The starting design was a 116-residue nanobody modelled against a GCN5 N-acetyltransferase from Alteromonadaceae, with all three CDRs and some framework touching the target.

Target sequence (possibly one domain of the protein): MLIREAQAFDIVDFNRIRNQLSDNTLPDDISISQNCYLNYLTKYGKGWVAMQNNLITGYVICSKKESSIWALFVDQAHHRQGIGSALLTQAINWLNQNGINKVYLSTGQNSQAEHFYQKQGWQKGSLLNNGQVTYSLSTL

Starting nanobody: EVQLVESGGGLVQAGGSLGLSCSASGLFFGIVSLGWYRQAPGKQREFVARIYDDGGPKYADTVKGRFTISRDNAKNTVYLQMNSLKPEDTAVYYCSSSTPTGGAYWGQGTLVTVSS

In silico complex, binder last:
């Protein structure tokens, strides 16, 4: 497993991996534009990709603008290989280096992702009106 | 908390115009876009218009040319200008925001009634 900084040419793989989520398929009218991804990879935050055999197996994008994990997705065929944890560590370290010591995210209620964050020590917060639950992590 | 508050709804005659606004406040986890949906009595909620972070708008075919979405980033507010209104535009209009993880935040809605 190799982890590197995300580049603009990786965006096609972000869409591929994101669209594989069975419980989180977005309506056609809620697509993420290339410019939106690019803003979060550059001026709002930073991103990393995990690679195996020259294939992207997961990605993380974090935001210093929102003190958050903006996106964390792992290819369904590569779950339970520590990819999510490794990507999350990269994002948290970068946020800490940028002065952010309490990090937020949201994820689907009763999802596998929720169990993942709980095992990583994230604190459960409120249920939102979109069916997601907030989580936070204090790193100092 | 995330809060989306709509305003500007009311009664208007067909052919008339009405402006809606939506004020966004609170903690937002990676908002991708802000937009409007509507729900007429007995119908499913439908997409109306959306504006992305880069200012690019998207419209449903049924409102193209009549509705204009815009945003004011300093006020965290999105606007929907509705012109040439028709009775079939009668609905509760909901402000929404989109996230990268597949969810959307919703406002409480504002009623627009277009009379013939």
């Amino acid at each position: 497993m190799l982890i590197r900084e995300a580049q603009a040419f990786d965006i096609v793989d972000f869409n591929r991996i994101r669209n594989q989520l069975s419980d989180n398929t977005l309506p056609d009218d809620i697509s993420i534009s290339q410019n939106c991804y690019l803003n979060y990879l550059t001026k709002y935050g930073k991103g990393w990709v995990a690679m195996q055999n020259n294939l992207i197996t997961g990605y993380v994008i974090c935001s210093k603008k929102e003190s958050s994990i903006w996106a964390l997705f792992v290819d369904q065929a590569h779950h339970r290989q520590g990819i999510g944890s490794a990507l999350l560590t990269q994002a948290i370290n970068w946020l800490n280096q940028n002065g952010i010591n309490k990090v937020y995210l949201s994820t689907g209620q009763n999802s596998q992702a929720e169990h993942f964050y709980q095992k990583q020590g994230w604190q459960k917060g409120s249920l939102l009106n979109n069916g997601q639950v907030t989580y936070s992590l204090s790193t100092l | 908390e995330v809060q989306l508050v709509e305003s500007g709804g009311g009664l208007v005659q067909a052919g008339g115009s009405l402006g809606l606004s939506c004020s966004a406040s609170g903690l937002f986890f990676g908002i991708v876009s802000l937009g409007w949906y509507r729900q007429a009595p007995g119908k499913q909620r439908e997409f109306v218009a959306r504006i992305y972070d880069d200012g690019g708008p998207k419209y449903a075919d049924t409102v193209k040319g009549r509705f204009t979405i815009s945003r004011d980033n300093a006020k965290n507010t999105v606007y929907l200008q509705m012109n040439s209104l028709k009775p079939e535009d009668t609905a509760v209009y909901y402000c929404s925001s989109s996230t990268p993880t597949g969810g959307a935040y919703w406002g409480q809605g504002t009623l627009v009634t277009v009379s013939s």

Numbering runs sequentially along each chain, with no antibody scheme. In CDR1, Phe29 lay against the target's Tyr104–Ser106 strand, and Val32 met target Ile32. CDR2 hydrogen-bonded to target Ser31, Asn35 and Asn39, while framework Tyr37 and Phe47 met target Asp29. In CDR3, Pro100 rested on target Trp70, Thr101 bonded to target Gln132, and Tyr105 covered target Leu128 and Asn130.

All structures and binding changes here were computed, not measured. Each trial mutated the best design so far, called the template, and was compared with it.

## Trial 1

G30I+I31M+Y52T+Y105Q was predicted to be harmful. In the template, Tyr52 bonded to the backbone of target Ser31, and Tyr105 lay on target Leu128 and Asn130. Shorter side chains may have fallen short of those partners, but the mutant could not be placed reliably enough to tell.

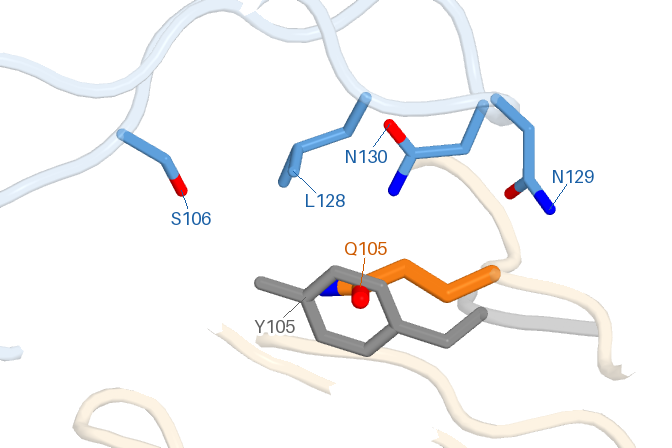
Y105Q near target Ser106 and Leu128–Asn130, with the old side chain gray, the new one orange and target residues blue. The close-ups each come from a single predicted structure, whose polar contacts are dashed; the discussion ignores those that don't recur across predictions.

## Trial 2

F28N+V32A was predicted to be harmless but no improvement, so the template stayed. Ala32 lost valine's contact with target Ile32, and Asn28 remained peripheral. The binder shifted, bringing its Ile31 against target Tyr44 and Glu66 while its Phe29 left target Tyr104 and Leu105. Those gains and losses plausibly cancelled.

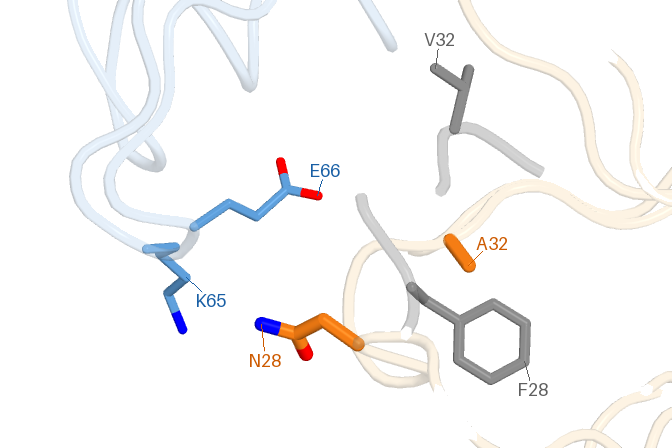
V32A and F28N near target Lys65 and Glu66, with the old binder overlaid on the new pose.

## Trial 3

The combination L27V+Y52F+D53P+Y105F was computed to be unfavorable. No trustworthy pose emerged, leaving only chemical inference. Phenylalanine lacks the hydroxyl that let Tyr52 bond to target Ser31, and proline offers no polar side chain to replace Asp53 at target Asn39, so CDR2 may have lost its hold.

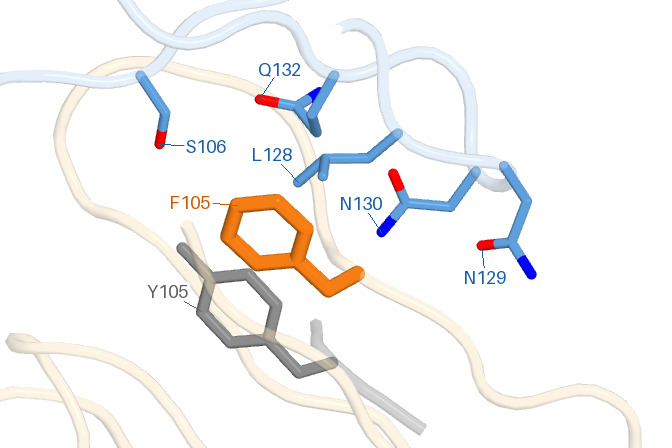
Y105F beside target Ser106, Leu128–Asn130 and Gln132.

## Trial 4

G30V+V32Y was predicted to be harmful. Gly30 had skimmed target Tyr40, Glu66 and Trp70, and Val32 had sat against target Ile32. Enlarging both could have crowded CDR1, although the mutant's placement was too uncertain to show a clash.

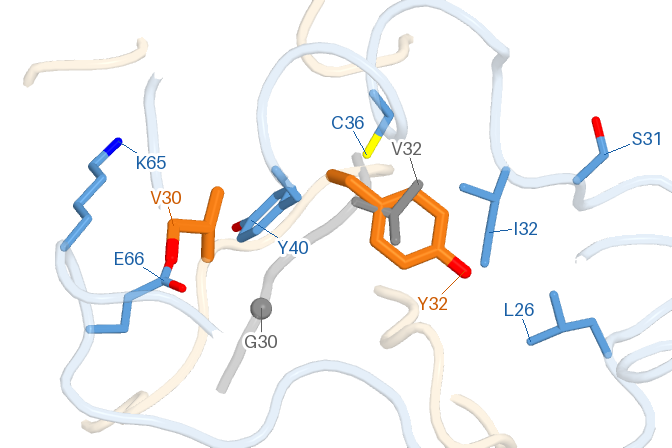
V32Y and G30V with target residues including Ile32, Cys36, Tyr40 and Glu66.

## Trial 5

F29L+A104T+Y105F was computed to be favorable and became the template. Leu29 kept to target Tyr104, Leu105 and Ser106, giving up phenylalanine's reach to Ser68 and Thr134. Phe105 added target Asn129 to its packing partners, while Thr104 only grazed the surface. Binder Val32 gained target Trp70, though binder Trp106 lost its backbone bond to Asn129. The smaller leucine may have let CDR1 settle better, but no mutation was tested alone.

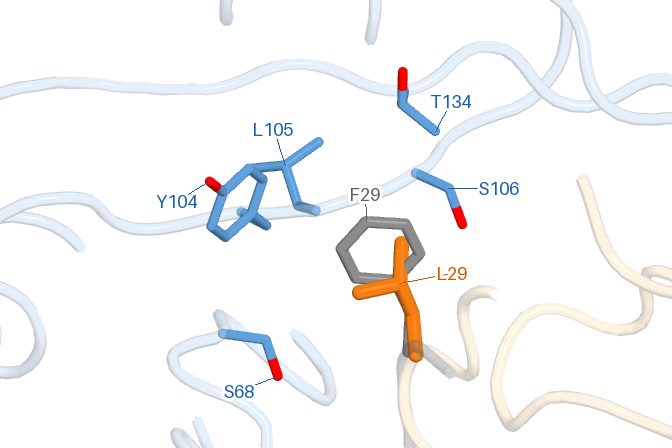
F29L against target Ser68, Tyr104–Ser106 and Thr134.

## Trial 6

V32I+P100V was predicted to be helpful, and both mutations were carried forward. Binder Ile32 lay against target Ile30 and Ile32, giving up Cys36 and Trp70. Val100 preserved proline's backbone hydrogen bond to target Arg18 and its contact with Trp70, and also reached target Ile32. Binder Gly30 gained a backbone bond to target Glu66, and binder Arg50 met target Ile30. Modest branched side chains seemed to suit this hydrophobic stretch.

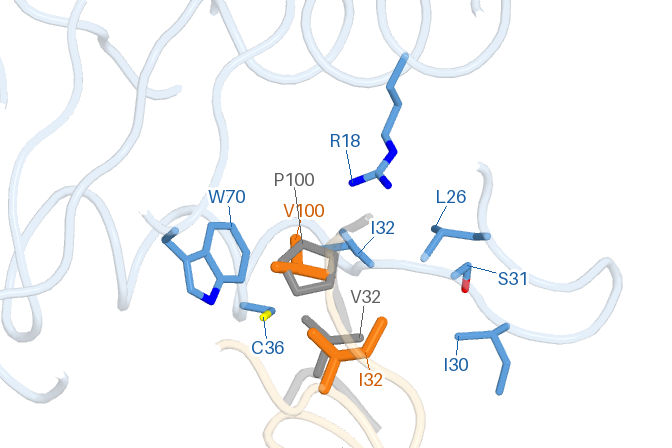
V32I and P100V among target residues including Arg18, Ile30, Ile32 and Trp70.

## Trial 7

The pair F28K+Y52V was computed to be unfavorable. Tyr52, by now bonded to the backbone of target Asp29, gave way to a valine that merely brushed target Ser31. Binder Ile32 and Ser98 both came off target Ile30. Lys28 formed no salt bridge with nearby target Glu66, so a looser grip on the Asp29 loop seemed the likelier cause.

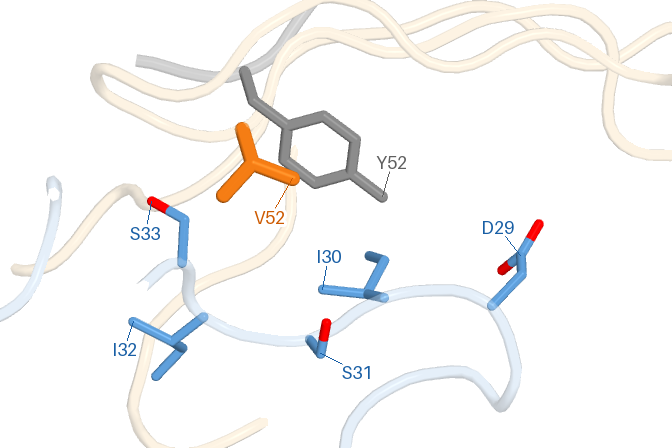
Y52V beside the target's Asp29–Ser33 loop.

## Trial 8

F28K+L29F+V100T was predicted to be harmful. The contacts did not readily explain it: Phe29 touched more of the target than leucine had, Thr100 added a hydrogen bond to the backbone of target Trp70, and Lys28 stayed marginal. Binder Gly30 did lose its bond to target Glu66, and a hydroxyl among hydrophobic neighbors may have cost more in desolvation than it returned.

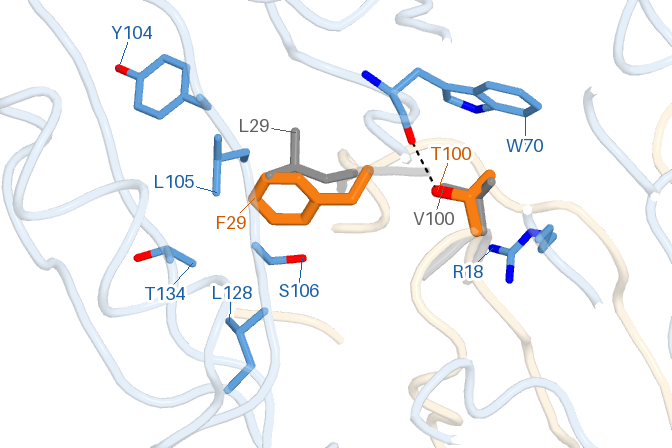
L29F and V100T with target residues including Arg18, Trp70 and Tyr104–Ser106.

## Trial 9

L27T+F28W+V100L was computed to be strongly unfavorable, with no dependable pose. Leu27 and Phe28 had hardly engaged the target, whereas Val100 sat against target Ile32 and Trp70. Leucine's longer shape may have fitted poorly there, though the CDR1 mutations could also have disturbed their own loop.

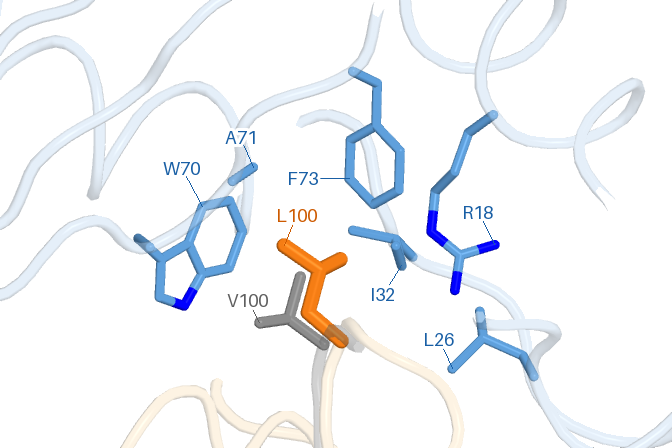
V100L near target Arg18, Leu26, Ile32, Trp70, Ala71 and Phe73.

## Trial 10

S33A+S98T+T99N+T101Y was predicted to be helpful and gave a new template. Thr101 had touched target Asn24 and bonded to Gln132. Tyr101 instead lay along target Leu105 and Ser106 and hydrogen-bonded to the backbone of Ile69, while its own backbone held Gln132. Asn99 also bonded to target Gln132, Ala33 settled on target Ile30, and Thr98 added target Pro27.

Together these apparently outweighed the loss of binder Tyr37's bond to target Asp29 and of packing on target Ile32. Tyrosine plausibly suited the site because it can cover a strand while presenting a polar tip.

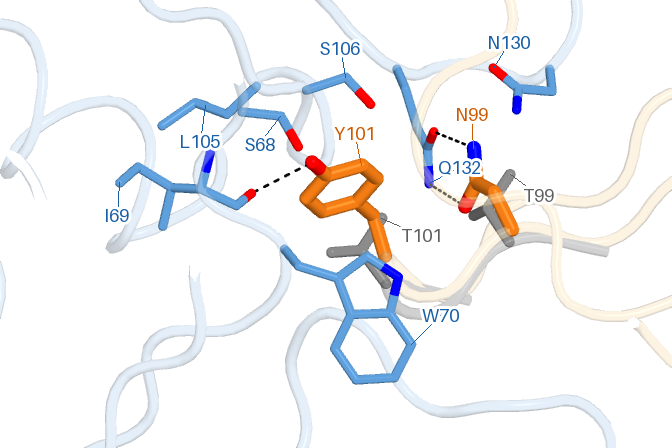
T101Y and T99N with target residues including Ile69, Leu105, Ser106 and Gln132.

## Trial 11

I32Y+G102E+F105L was predicted to be very harmful. Tyr32 spread across target Ile30–Ser33 and Cys36, and Glu102 bonded to target Ser106. However, Leu105 no longer reached target Asn129, and binder Gly30, Ala33 and Asn99 lost their respective holds on target Glu66, Ile30 and Gln132. The bulkier residues may have made their contacts by displacing better ones.

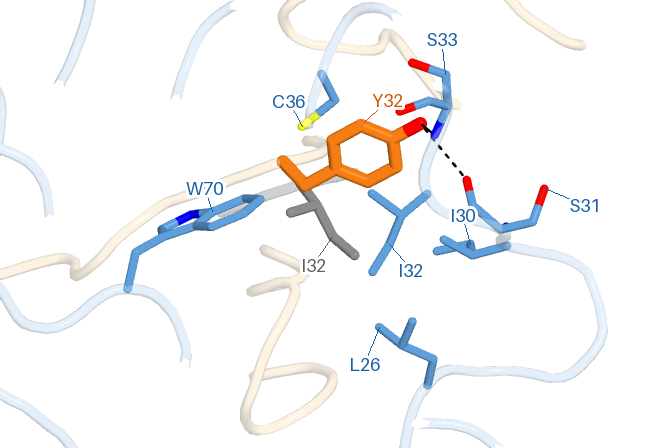
I32Y against target Leu26, Ile30–Ser33, Cys36 and Trp70.

## Trial 12

The set L27I+Y101F+G103S was computed to be unfavorable. Phe101 lay against target Phe73, without tyrosine's bond to target Ile69 or its packing on Leu105 and Ser106. Ser103 gained a bond to target Gln132, and Ile27 stayed off the interface. This suggested that the hydroxyl helped position the ring at 101, although the accompanying mutations left that unproven.

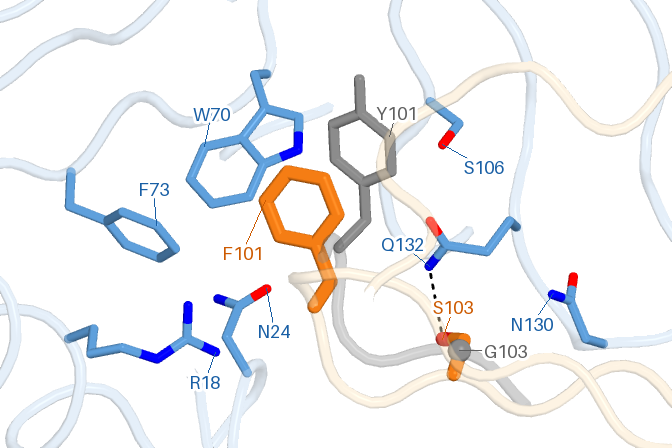
Y101F and G103S near target residues including Phe73, Ser106, Asn130 and Gln132.

## Trial 13

N99Y+G102Y was computed to be highly unfavorable. Tyr99 gave up asparagine's bond to target Gln132. Where Gly102 had made only glancing contacts, Tyr102 occupied target Leu105 and Ser106, and binder Leu29 lost that strand. The new ring seemed to compete for a surface the binder already used.

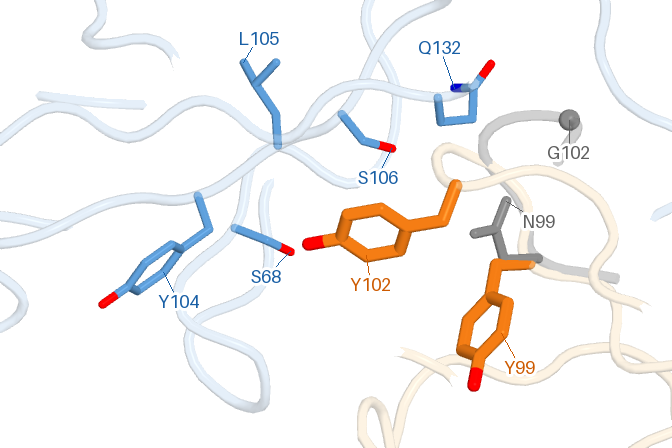
G102Y and N99Y near target Ser68, Tyr104–Ser106 and Gln132, with the old binder overlaid on the new pose.

## Trial 14

F28I+P57T was predicted to be helpful, and the template took both mutations. Neither position had been in steady contact before; afterward Ile28 just brushed target Glu66 and Thr57 still had no partner. Binder Asp53 gained packing against target Cys36. The contacts explained little, and an indirect effect on loop shape was only a possibility.

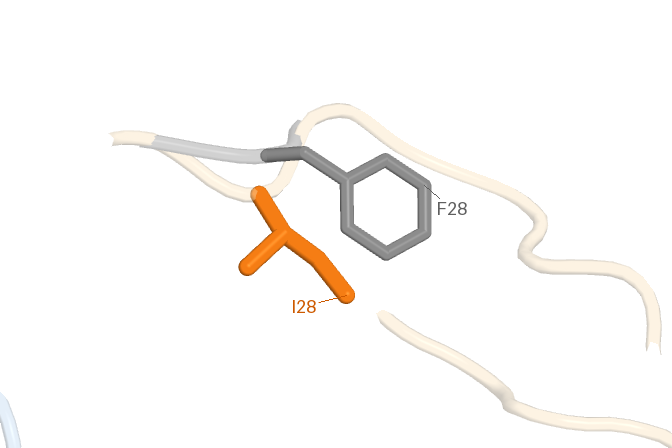
F28I, with no target residue close enough to draw.

## Trial 15

L29W+R50M+D54T+G103Q was predicted to be severely harmful, and the mutant had no reliable placement. In the template, Arg50 formed a salt bridge with target Asp29, which neutral methionine could not reproduce. Asp54 had bonded to target Ser33, and tryptophan may have been too large for Leu29's place on target Tyr104 and Leu105. Any of these could have contributed.

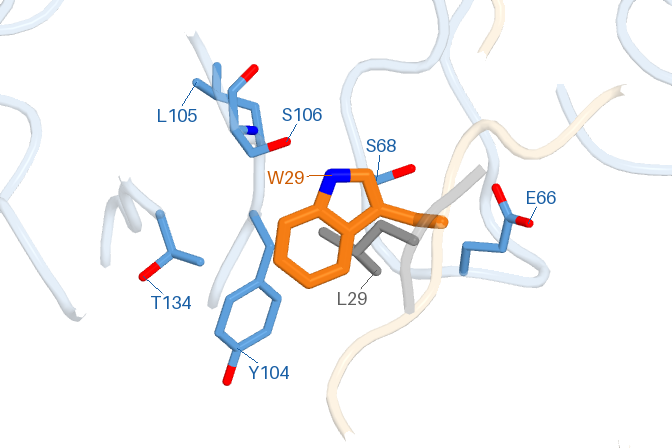
L29W beside target Glu66, Ser68, Tyr104–Ser106 and Thr134.

## Trial 16

V100P+Y101R+F105Y was computed to be unfavorable. Pro100 matched valine's contacts. Arg101 bonded to target Ile69, Ser106 and Tyr117 but lacked the ring's packing on target Trp70, Leu105 and Ser106. Binder Tyr105 and Val2 lost their holds on target Asn129, as did Gly30 on target Glu66. The added polar bonds apparently did not repay those losses.

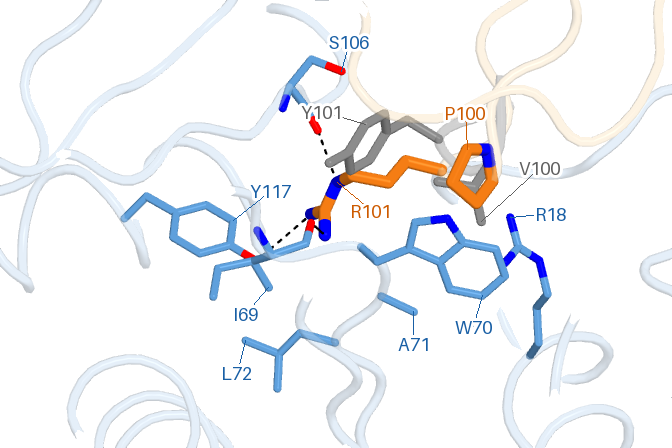
Y101R and V100P with target Arg18, Ile69–Leu72, Ser106 and Tyr117.

## Trial 17

R50T+V100I was predicted to be very harmful. Thr50 lost arginine's salt bridge and hydrogen bond to target Asp29 and scarcely reached Ile30. Ile100 kept valine's contacts and added target Ile32, but neighboring Tyr101 moved from target Ile69 and Leu105 toward Leu72 and Phe73. Both the missing charge pair and the displaced tyrosine were plausible causes.

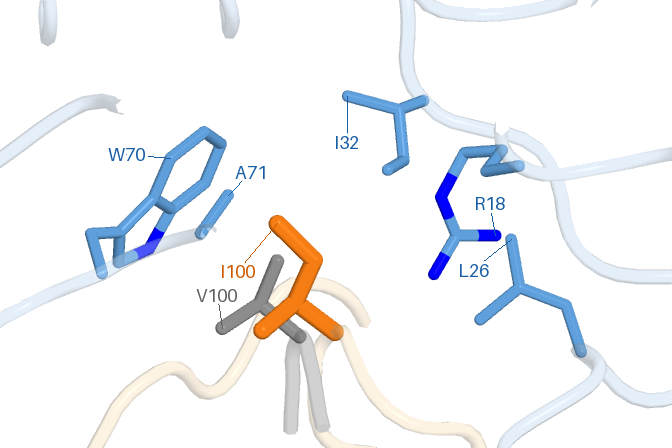
V100I among target Arg18, Leu26, Ile32, Trp70 and Ala71.

## The best design and what it suggests

The template from trial 14 was the best overall, with a confidently modelled interface and far better predicted binding than the start. It carried F28I+F29L+V32I+S33A+P57T+S98T+T99N+P100V+T101Y+A104T+Y105F.

Final sequence: EVQLVESGGGLVQAGGSLGLSCSASGLILGIIALGWYRQAPGKQREFVARIYDDGGTKYADTVKGRFTISRDNAKNTVYLQMNSLKPEDTAVYYCSSTNVYGGTFWGQGTLVTVSS

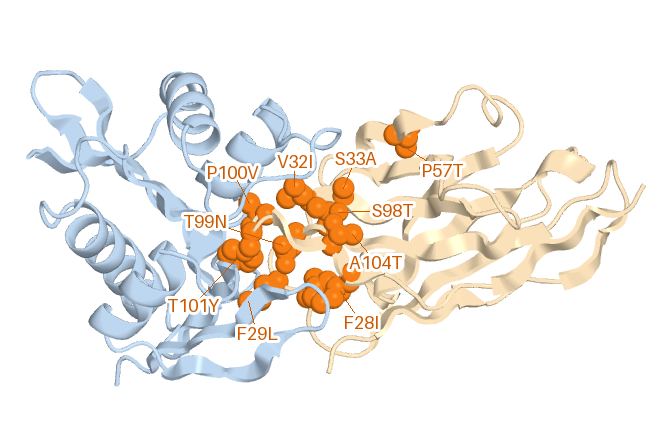
The final complex, with the target pale blue, the binder pale orange and side chains that differ from the start as orange spheres.

Since mutations always came in groups, the preferences at single positions are inferences. On the target's Leu26–Ser33 loop, the predictions favored compact packing around Ile30 from binder Ile32, Ala33 and Thr98, with Arg50 supplying a positive charge for target Asp29. They also favored keeping the binder's polar Tyr52, Asp53 and Asp54.

Around target Trp70 and the Tyr104–Ser106 strand, they favored moderately sized aliphatic residues, binder Leu29 and Val100, with the latter's backbone bonded to target Arg18. Binder Tyr101 offered both a ring for packing and a hydroxyl suited to the backbone of target Ile69. Binder Asn99 provided a polar partner for target Gln132, and Phe105 an aromatic cover for target Leu128–Asn130.

The predictions went against designs that replaced binder glycines 30, 102 or 103, put large aromatics at 29, 32 or 99, enlarged Val100, or removed Arg50. Several of those designs gained contacts and still fared worse, so the modelled preference was for side chains that fit without dislodging their neighbors.